Substitutions in a minibinder against an HxlR family transcriptional regulator

The target is an HxlR family transcriptional regulator from Bacteroidota.

Target sequence: MTELKKEETISCNAKHTPDECNRGIMALEDTLYVIGGKWKLKIINALRTGGSSRFNQLQQTVTGISARILSKELKELELNGFVKRKVYTDTPVVVIYEITPYSDTLETLLNEMIKWGTTHKDKIRKEYKKEL

Starting binder sequence: SLPREVREILASFSDDMSALADMLEALLDQYERARASGNDESRRRAAEAALDLLAYWLAEDEQADDPMSDSDREAIERAARVFRELEQ

This is the structural model for those sequences.
Amino acid sequence: MTELKKEETISCNAKHTPDECNRGIMALEDTLYVIGGKWKLKIINALRTGGSSRFNQLQQTVTGISARILSKELKELELNGFVKRKVYTDTPVVVIYEITPYSDTLETLLNEMIKWGTTHKDKIRKEYKKEL
Amino acid sequence: SLPREVREILASFSDDMSALADMLEALLDQYERARASGNDESRRRAAEAALDLLAYWLAEDEQADDPMSDSDREAIERAARVFRELEQ
């Protein structure tokens, strides 16, 4: 237990040991395993910003997703503790999806990803306009 | 019974189909309650909603790059036949 003195690090630079860099890479891989892919973060963000949502409403919000893929992604998110579902048997029958409190642990991450994506898109648009 | 047959079909769906199975189970419950109370309009609406839902999932899958399994497709078709029979 020779390297317990530092806070865990998520970056790798000249100040970090090889063990610290490896732990950061492995933590990133764990993150991608759980919330990576084309759809999961979009689904989480839609529920975070829009609140509880019906299945069909969520499908419309997450543009391009099929019903079967949305069902699969929601099941995986439920199993990992990010989403829960409720069934209302009133007329009409609806299935409602909501984020769990555990999903709040992703709030800062999602906000930073959105910020980065917006900045990147603006950079690309400015470069494209220069070439017109 | 036909309602029991539907519940057996719902249990046969893969995890990919869990949202469909949940919605169909709720519609079957609604159907059975409306039938027990003699509410013919609510009963017909529940069966029609179930058939519309099943048709939507099949139609969307016809255009899918990664279609559902043959087993799940067959289960949808079987469920649709049972809901039509319930209303005959």
């Amino acid at each position: 237990m020779t390297e317990l003195k530092k806070e865990e690090t998520i970056s790798c630079n000249a100040k970090h040991t090889p063990d610290e860099c490896n732990r950061g890479i492995m933590a990133l891989e764990d993150t991608l395993y759980v919330i990576g892919g084309k759809w999961k973060l979009k689904i989480i963000n839609a529920l975070r910003t829009g609140g509880s949502s019906r299945f069909n409403q969520l499908q419309q919000t997450v543009t391009g997703i099929s019903a079967r893929i949305l069902s699969k992604e929601l099941k995986e998110l439920e199993l990992n503790g990010f989403v829960k579902r409720k069934v209302y048997t009133d007329t009409p029958v609806v299935v409602i999806y909501e984020i769990t409190p555990y999903s709040d642990t992703l709030e800062t991450l999602l906000n930073e990803m959105i910020k980065w994506g917006t900045t990147h898109k603006d950079k690309i648009r400015k470069e494209y306009k220069k070439e017109l | 019974s036909l309602p029991r047959e539907v519940r057996e079909i719902l249990a046969s769906f893969s995890d990919d189909m869990s949202a469909l199975a949940d919605m169909l189970e709720a519609l079957l419950d609604q159907y059975e309650r409306a039938r027990a109370s003699g509410n013919d309009e609510s009963r017909r609406r529940a069966a029609e909603a179930a058939l519309d839902l099943l048709a939507y999932w099949l139609a969307e899958d016809e255009q899918a790059d990664d279609p559902m399994s043959d087993s799940d497709r067959e289960a949808i078709e079987r469920a649709a036949r049972v809901f039509r029979e319930l209303e005959q």

All structures and changes in binding described here are computational predictions, not experimental observations.

The first candidate combines p.Arg33Val and p.Arg45Lys. The binder's Arg33, in helix 2, hydrogen-bonds to the backbone of target Thr89, while Arg45, in helix 3, has no lasting contact with the target. The candidate is about as good a predicted binder as the starting design, which remains the parent sequence, the best so far and the basis for the next candidate. Neither new residue engages the target, suggesting that the bond to Thr89 contributes little.

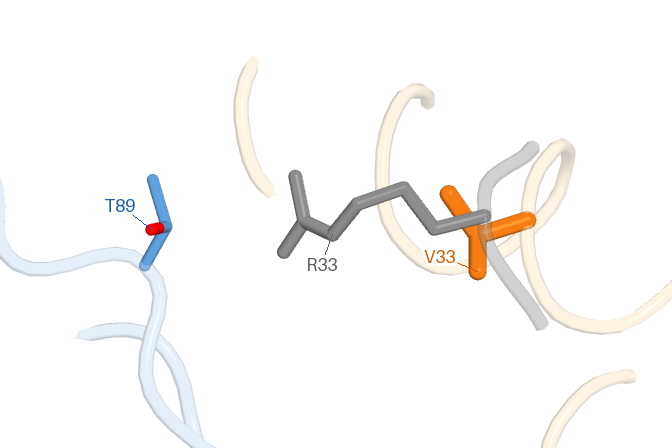
The p.Arg33Val substitution beside target Thr89, with the old side chain in gray, the new one in orange and the target in blue. Each close-up shows one of several predicted models, with close polar atoms joined by dashes; the text goes by what most predictions agree on, which may be fewer bonds.

Next, p.Asp16Tyr changes a binder loop residue that lies against target Arg68 and Lys72, forms a salt bridge with Arg68 and makes a backbone hydrogen bond to Ser71. Predicted binding is essentially unchanged, and the parent sequence stays. Tyrosine gives up the salt bridge, keeps the other contacts and also reaches target Ile69. Packing by the ring may compensate for the lost charge pair.

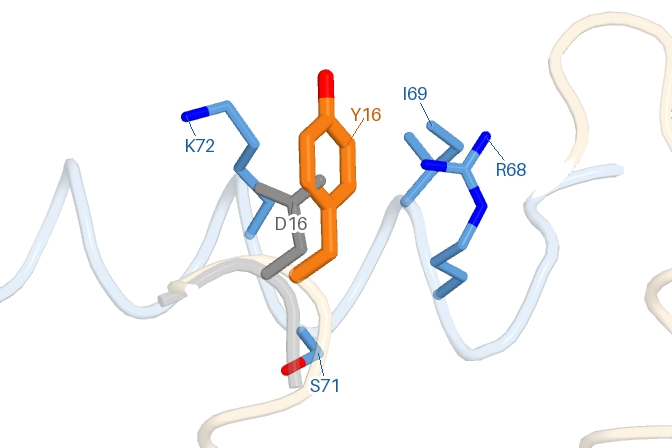
The p.Asp16Tyr substitution with target Arg68, Ile69, Ser71 and Lys72.

The substitution p.Trp57His falls in binder helix 3, where tryptophan rests against target Phe55, Ala67, Arg68 and Ser71. This candidate is a far poorer predicted binder and is set aside. It cannot be placed reliably on the target, so its contacts are unknown. Histidine is smaller and more polar than tryptophan and probably cannot cover the same surface.

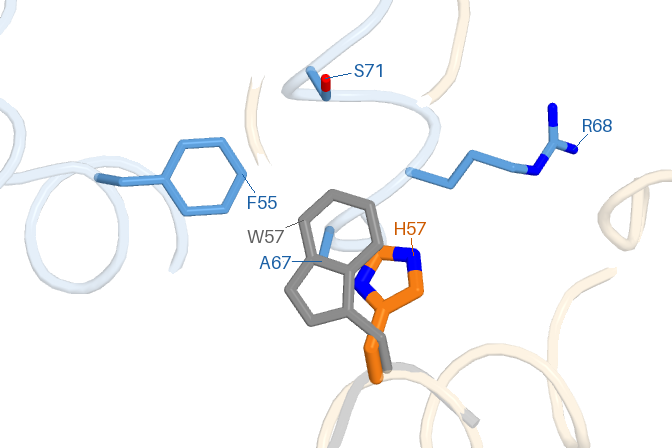
The p.Trp57His variant laid onto the earlier design's pose, with target Phe55, Ala67, Arg68 and Ser71.

Another candidate pairs p.Ser18Thr with p.Trp57Met. The binder's Ser18, in helix 2, makes a backbone hydrogen bond to target Ser71, part of the patch that Trp57 covers. The result is a much poorer predicted binder, with no dependable bound arrangement, and neither substitution is kept. Their effects cannot be separated, but the histidine result points toward position 57. Methionine is hydrophobic, yet it lacks the broad, flat face of an indole ring.

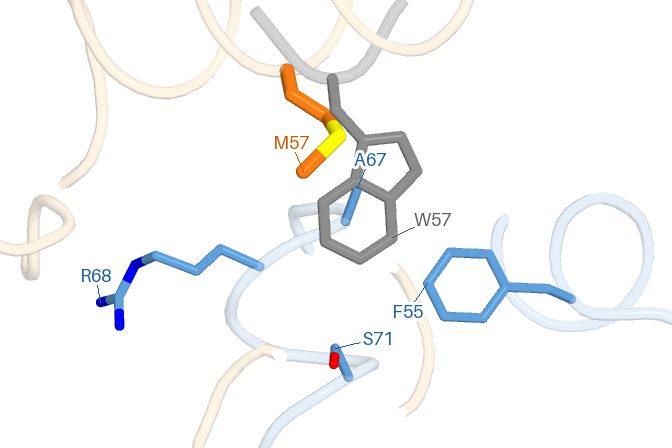
The p.Trp57Met substitution with target Phe55, Ala67, Arg68 and Ser71.

With p.Gln30Arg, the change is to a helix 2 residue that faces a target loop, hydrogen-bonding to Thr91 and leaning on Val93. The candidate is neither a better nor a poorer predicted binder, so the parent sequence stands. Arginine only grazes target Pro92 and Val93. Since giving up the glutamine contacts costs so little, they were probably of modest value.

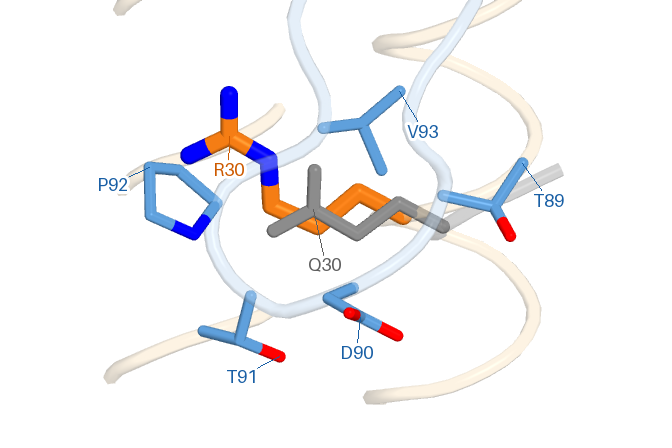
The p.Gln30Arg substitution beside target residues Thr89 through Val93.

The substitutions p.Leu10Ala and p.Tyr56Arg come together. In the binder, Leu10 of helix 1 has no stable target contact, and Tyr56 of helix 3 hydrogen-bonds to target Gln59. This is a comparable predicted binder and is not carried forward. Arg56 merely brushes target Asn56. Elsewhere, binder Gln30 gains a hydrogen bond to the backbone of target Val93, and binder Trp57 loses its packing against target Ser71. These shifts may be minor or may offset one another.

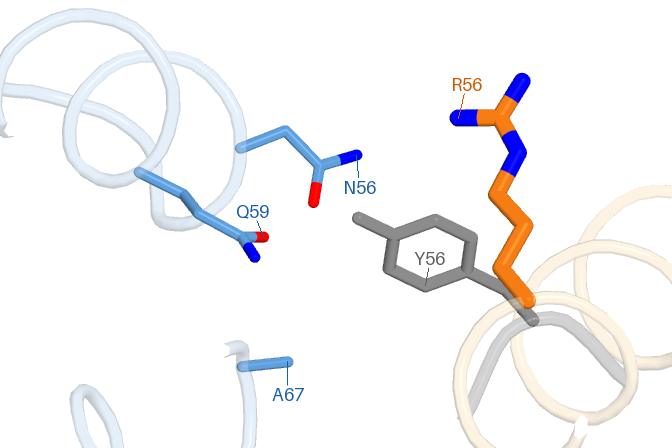
The p.Tyr56Arg substitution with target Asn56, Gln59 and Ala67.

In helix 2, p.Met23Gln replaces a methionine that sits against target Phe55 and Val95. A poorer predicted binder results, and methionine is retained. Glutamine still meets Phe55 but no longer reaches Val95. The two side chains are similar in size, so the likely problem is polarity: an amide sheds water at a cost, and a hydrophobic surface offers it little in return.

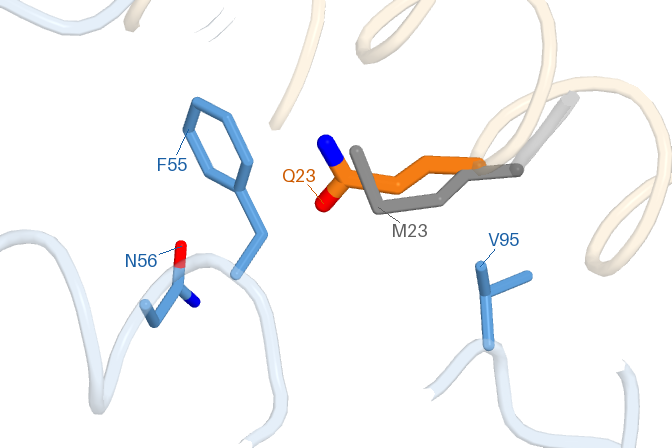
The p.Met23Gln substitution with target Phe55, Asn56 and Val95.

The next candidate carries p.Ala19Ser and p.Leu27Pro, both in helix 2. Ala19 touches target Phe55 and Ser71 and makes a backbone hydrogen bond to the latter, while Leu27 lies against target Val93. Together the substitutions make a poorer predicted binder, and both are dropped. Ser19 keeps the alanine contacts and adds hydrogen bonds to target Ser71 and Tyr97, but Pro27 has no persistent contact. Binder Asp22 and Asp29 pick up packing against target Val95 and Val93, respectively. Proline lacks the backbone amide hydrogen that a helix relies on and may outweigh these gains, although serine is not tested alone.

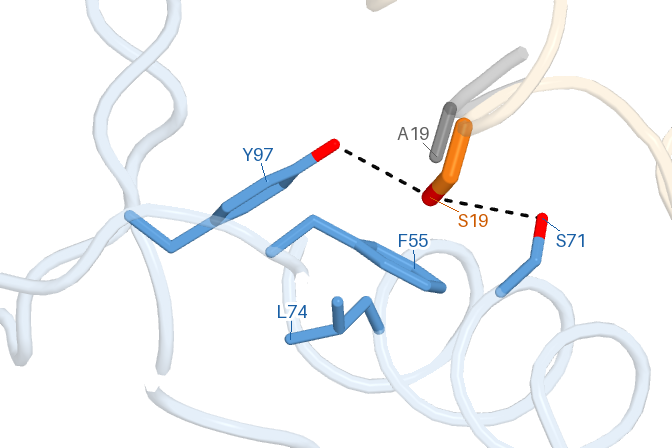
The p.Ala19Ser substitution with target Phe55, Ser71, Leu74 and Tyr97.

Position 30 changes again in p.Gln30Asp, which replaces the glutamine that bonds to target Thr91 and touches Val93. This candidate is a far better predicted binder and becomes the parent sequence. Aspartate fits against target Pro92 and Val93 and hydrogen-bonds to the Val93 backbone. In addition, binder Asp15 now meets target Lys75, and binder Arg33 bonds to target Thr91. A short side chain ending in a carboxylate plausibly suits a backbone amide in this loop. Glutamine made a bond to the same backbone in an earlier candidate without a net gain, so charge and close fit may matter too.

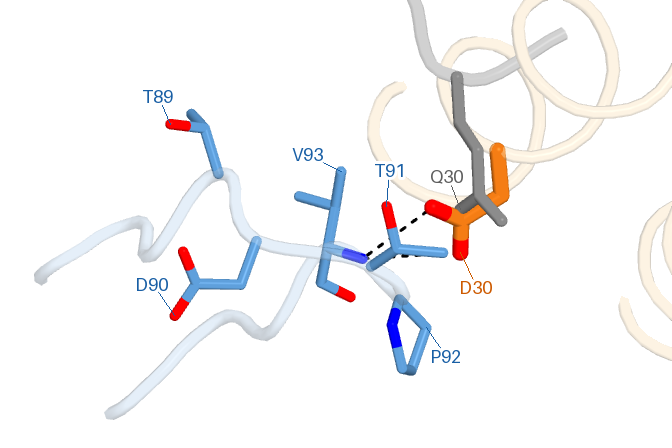
The p.Gln30Asp substitution beside target residues Thr89 through Val93.

On this new parent sequence, p.Tyr56Arg appears alone, removing a tyrosine that both touches and hydrogen-bonds to target Gln59. Predicted binding holds about level, and tyrosine stays. As before, arginine makes only glancing contact with target Asn56, which suggests that the link from this position to Gln59 is dispensable.

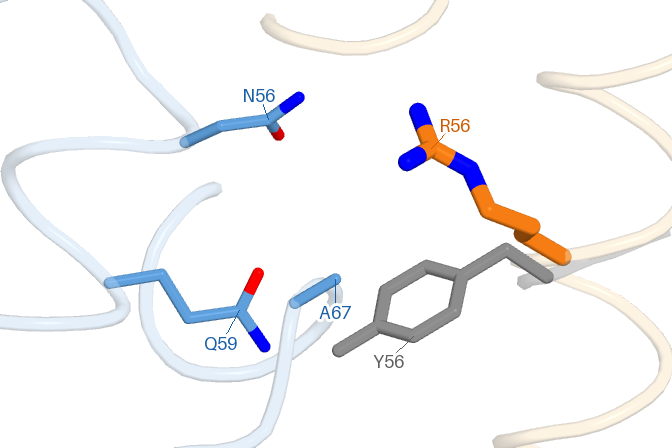
The p.Tyr56Arg substitution near target Asn56, Gln59 and Ala67.

One turn along helix 3, p.Glu60Ile replaces a glutamate that lies against target Ser66 and hydrogen-bonds to target Gln59 and the backbone of Ala67. The candidate is a much poorer predicted binder and is discarded. No trustworthy placement on the target emerges. Isoleucine is shorter, branched and unable to form side-chain hydrogen bonds, so the substitution probably removes a polar anchor.

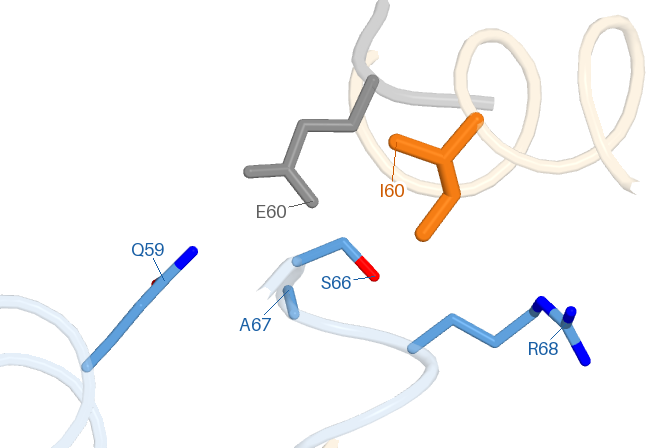
The p.Glu60Ile substitution with target Gln59, Ser66, Ala67 and Arg68.

The pair p.Asp29Ile and p.Glu48Arg follows. Asp29, in binder helix 2, only skims target Val93, and Glu48, in helix 3, makes no regular target contact. This is a better predicted binder, and both substitutions join Asp30 in the parent sequence. Ile29 settles against Val93, while Arg48 remains without a partner on the target. Added hydrophobic contact is the simplest explanation, though an indirect contribution from the charge reversal at position 48 cannot be excluded.

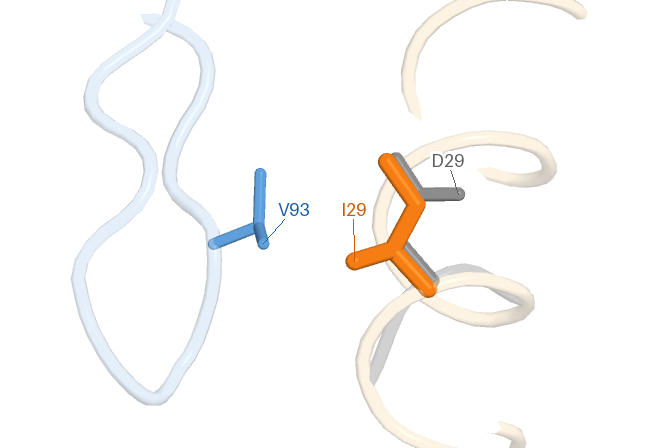
The p.Asp29Ile substitution beside target Val93.

Another candidate introduces p.Asp16His and p.Trp57His. In the parent sequence, Asp16 forms a salt bridge with target Arg68, touches Lys72 and bonds through its backbone to Ser71, while Trp57 spans target Phe55, Ala67, Arg68 and Ser71. The combination is a far poorer predicted binder and is not kept. His16 lies against Arg68 and Lys72 and retains the backbone bond but not the salt bridge, and His57 reaches only Ala67. New hydrogen bonds from binder Asp15 and Ser18 to target Ser71 do not make up the difference. Because p.Trp57His was so damaging alone, it probably explains much of the loss.

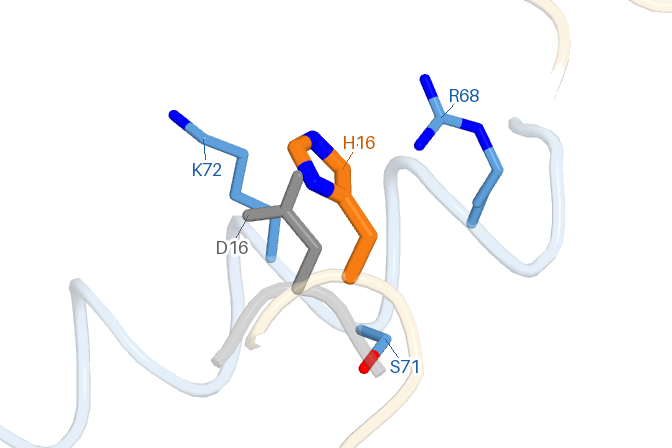
The p.Asp16His substitution with target Arg68, Ser71 and Lys72.

Two binder loop positions change in p.Asp16Ser and p.Met68Trp. Asp16 engages target Arg68, Ser71 and Lys72, whereas the binder's Met68 scarcely reaches the target's Arg68. The candidate is a poorer predicted binder, leaving the parent sequence in place. Ser16 keeps only the backbone bond to Ser71. The new Trp68 rests against target Arg68, but binder Met17 loses its contact there. Serine offers neither aspartate's charge nor tyrosine's packing surface, which could explain the decline, as could a disturbance from the bulky tryptophan.

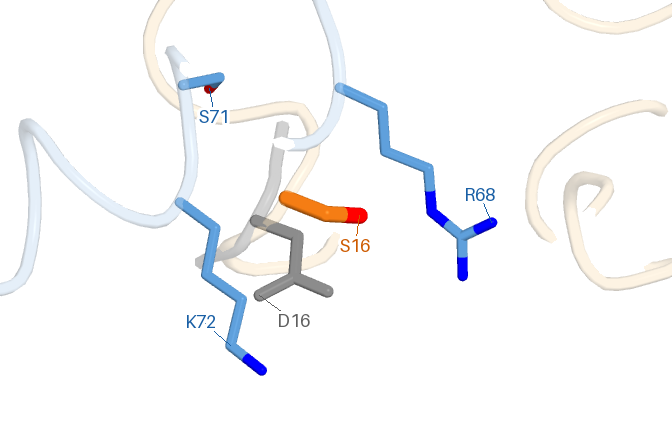
The p.Asp16Ser substitution with target Arg68, Ser71 and Lys72.

Also in the binder's loops, p.Met17Gln and p.Pro67Trp replace a methionine that lies along target Arg68 and a proline that just brushes it. They yield a much poorer predicted binder, and neither is retained. Gln17 makes only faint contact with target Arg68 and Ser71, and Trp67 finds no consistent partner. Binder Asp16 also loses its salt bridge to Arg68, and binder Ser18 its backbone bond to Ser71. Either substitution may have reshaped the loops around the target's arginine.

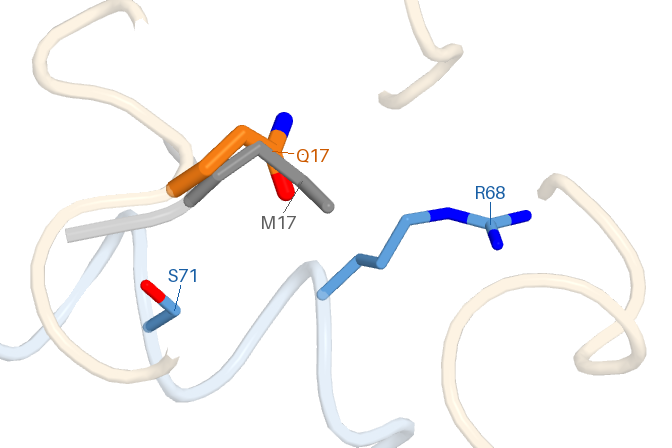
The p.Met17Gln substitution with target Arg68 and Ser71.

The substitution p.Met23Leu alters the helix 2 methionine, which in the current parent sequence rests against target Phe55 alone. The candidate is a roughly equivalent predicted binder, so methionine remains. Leucine touches both Phe55 and target Val95. Set beside the glutamine result, this suggests that hydrophobic character matters more here than exact shape or reaching Val95.

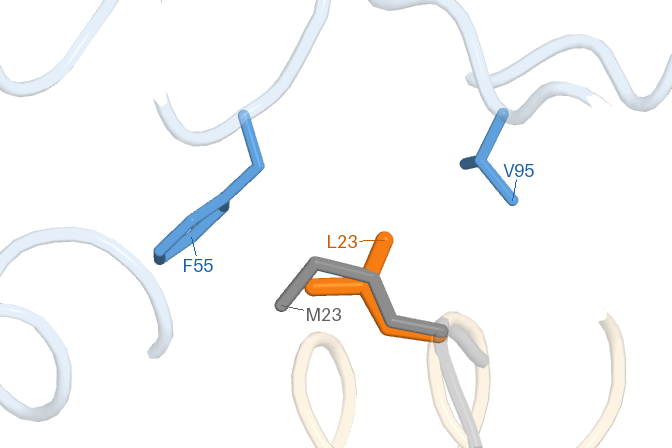
The p.Met23Leu substitution with target Phe55 and Val95.

In p.Asp22Asn and p.Asp30Ala, two acidic residues of helix 2 become neutral. Asp22 lies against target Arg85 and forms a salt bridge with it, while Asp30 touches target Pro92 and bonds to the Val93 backbone. This candidate is a poorer predicted binder and is set aside. Asn22 stays against Arg85 without the charge pair, and Ala30 hardly reaches Val93. Either lost interaction could account for the result.

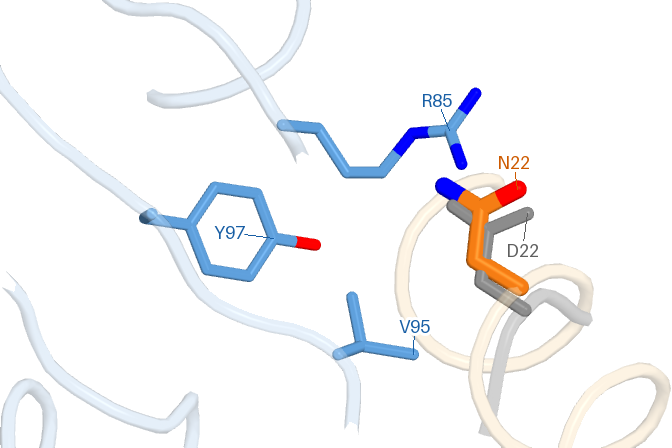
The p.Asp22Asn substitution with target Arg85, Val95 and Tyr97.

The best design overall carries p.Asp29Ile, p.Gln30Asp and p.Glu48Arg, and it is a far better predicted binder than the starting design.

Final binder sequence: SLPREVREILASFSDDMSALADMLEALLIDYERARASGNDESRRRAARAALDLLAYWLAEDEQADDPMSDSDREAIERAARVFRELEQ

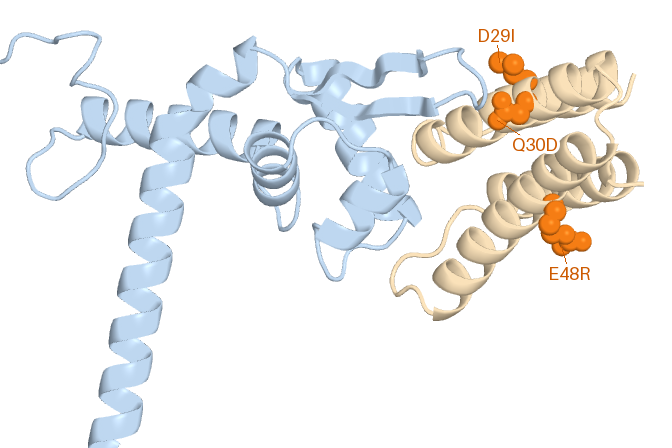
The whole final complex, with the target in pale blue, the binder in pale orange and side chains that differ from the start as orange spheres.

Against this target, the predictions favor a large aromatic side chain at binder position 57, where tryptophan covers target Phe55, Ala67, Arg68 and Ser71. They also favor a hydrogen-bond acceptor such as glutamate at 60, facing target Gln59 and the Ala67 backbone, and a hydrophobic methionine or leucine at 23, against target Phe55. The target loop at Pro92 and Val93 is best met by aspartate at binder position 30, probably helped by isoleucine at 29. On the less certain evidence of paired substitutions, the predictions favor keeping binder Asp22 opposite target Arg85, and binder Met17 and Pro67 around target Arg68, with either aspartate or tyrosine at 16.

Binder positions 33 and 56 appear more tolerant. The changes to avoid, on these predictions, are a smaller side chain at 57, a nonpolar one at 60, a polar one at 23 and, probably, a proline within helix 2.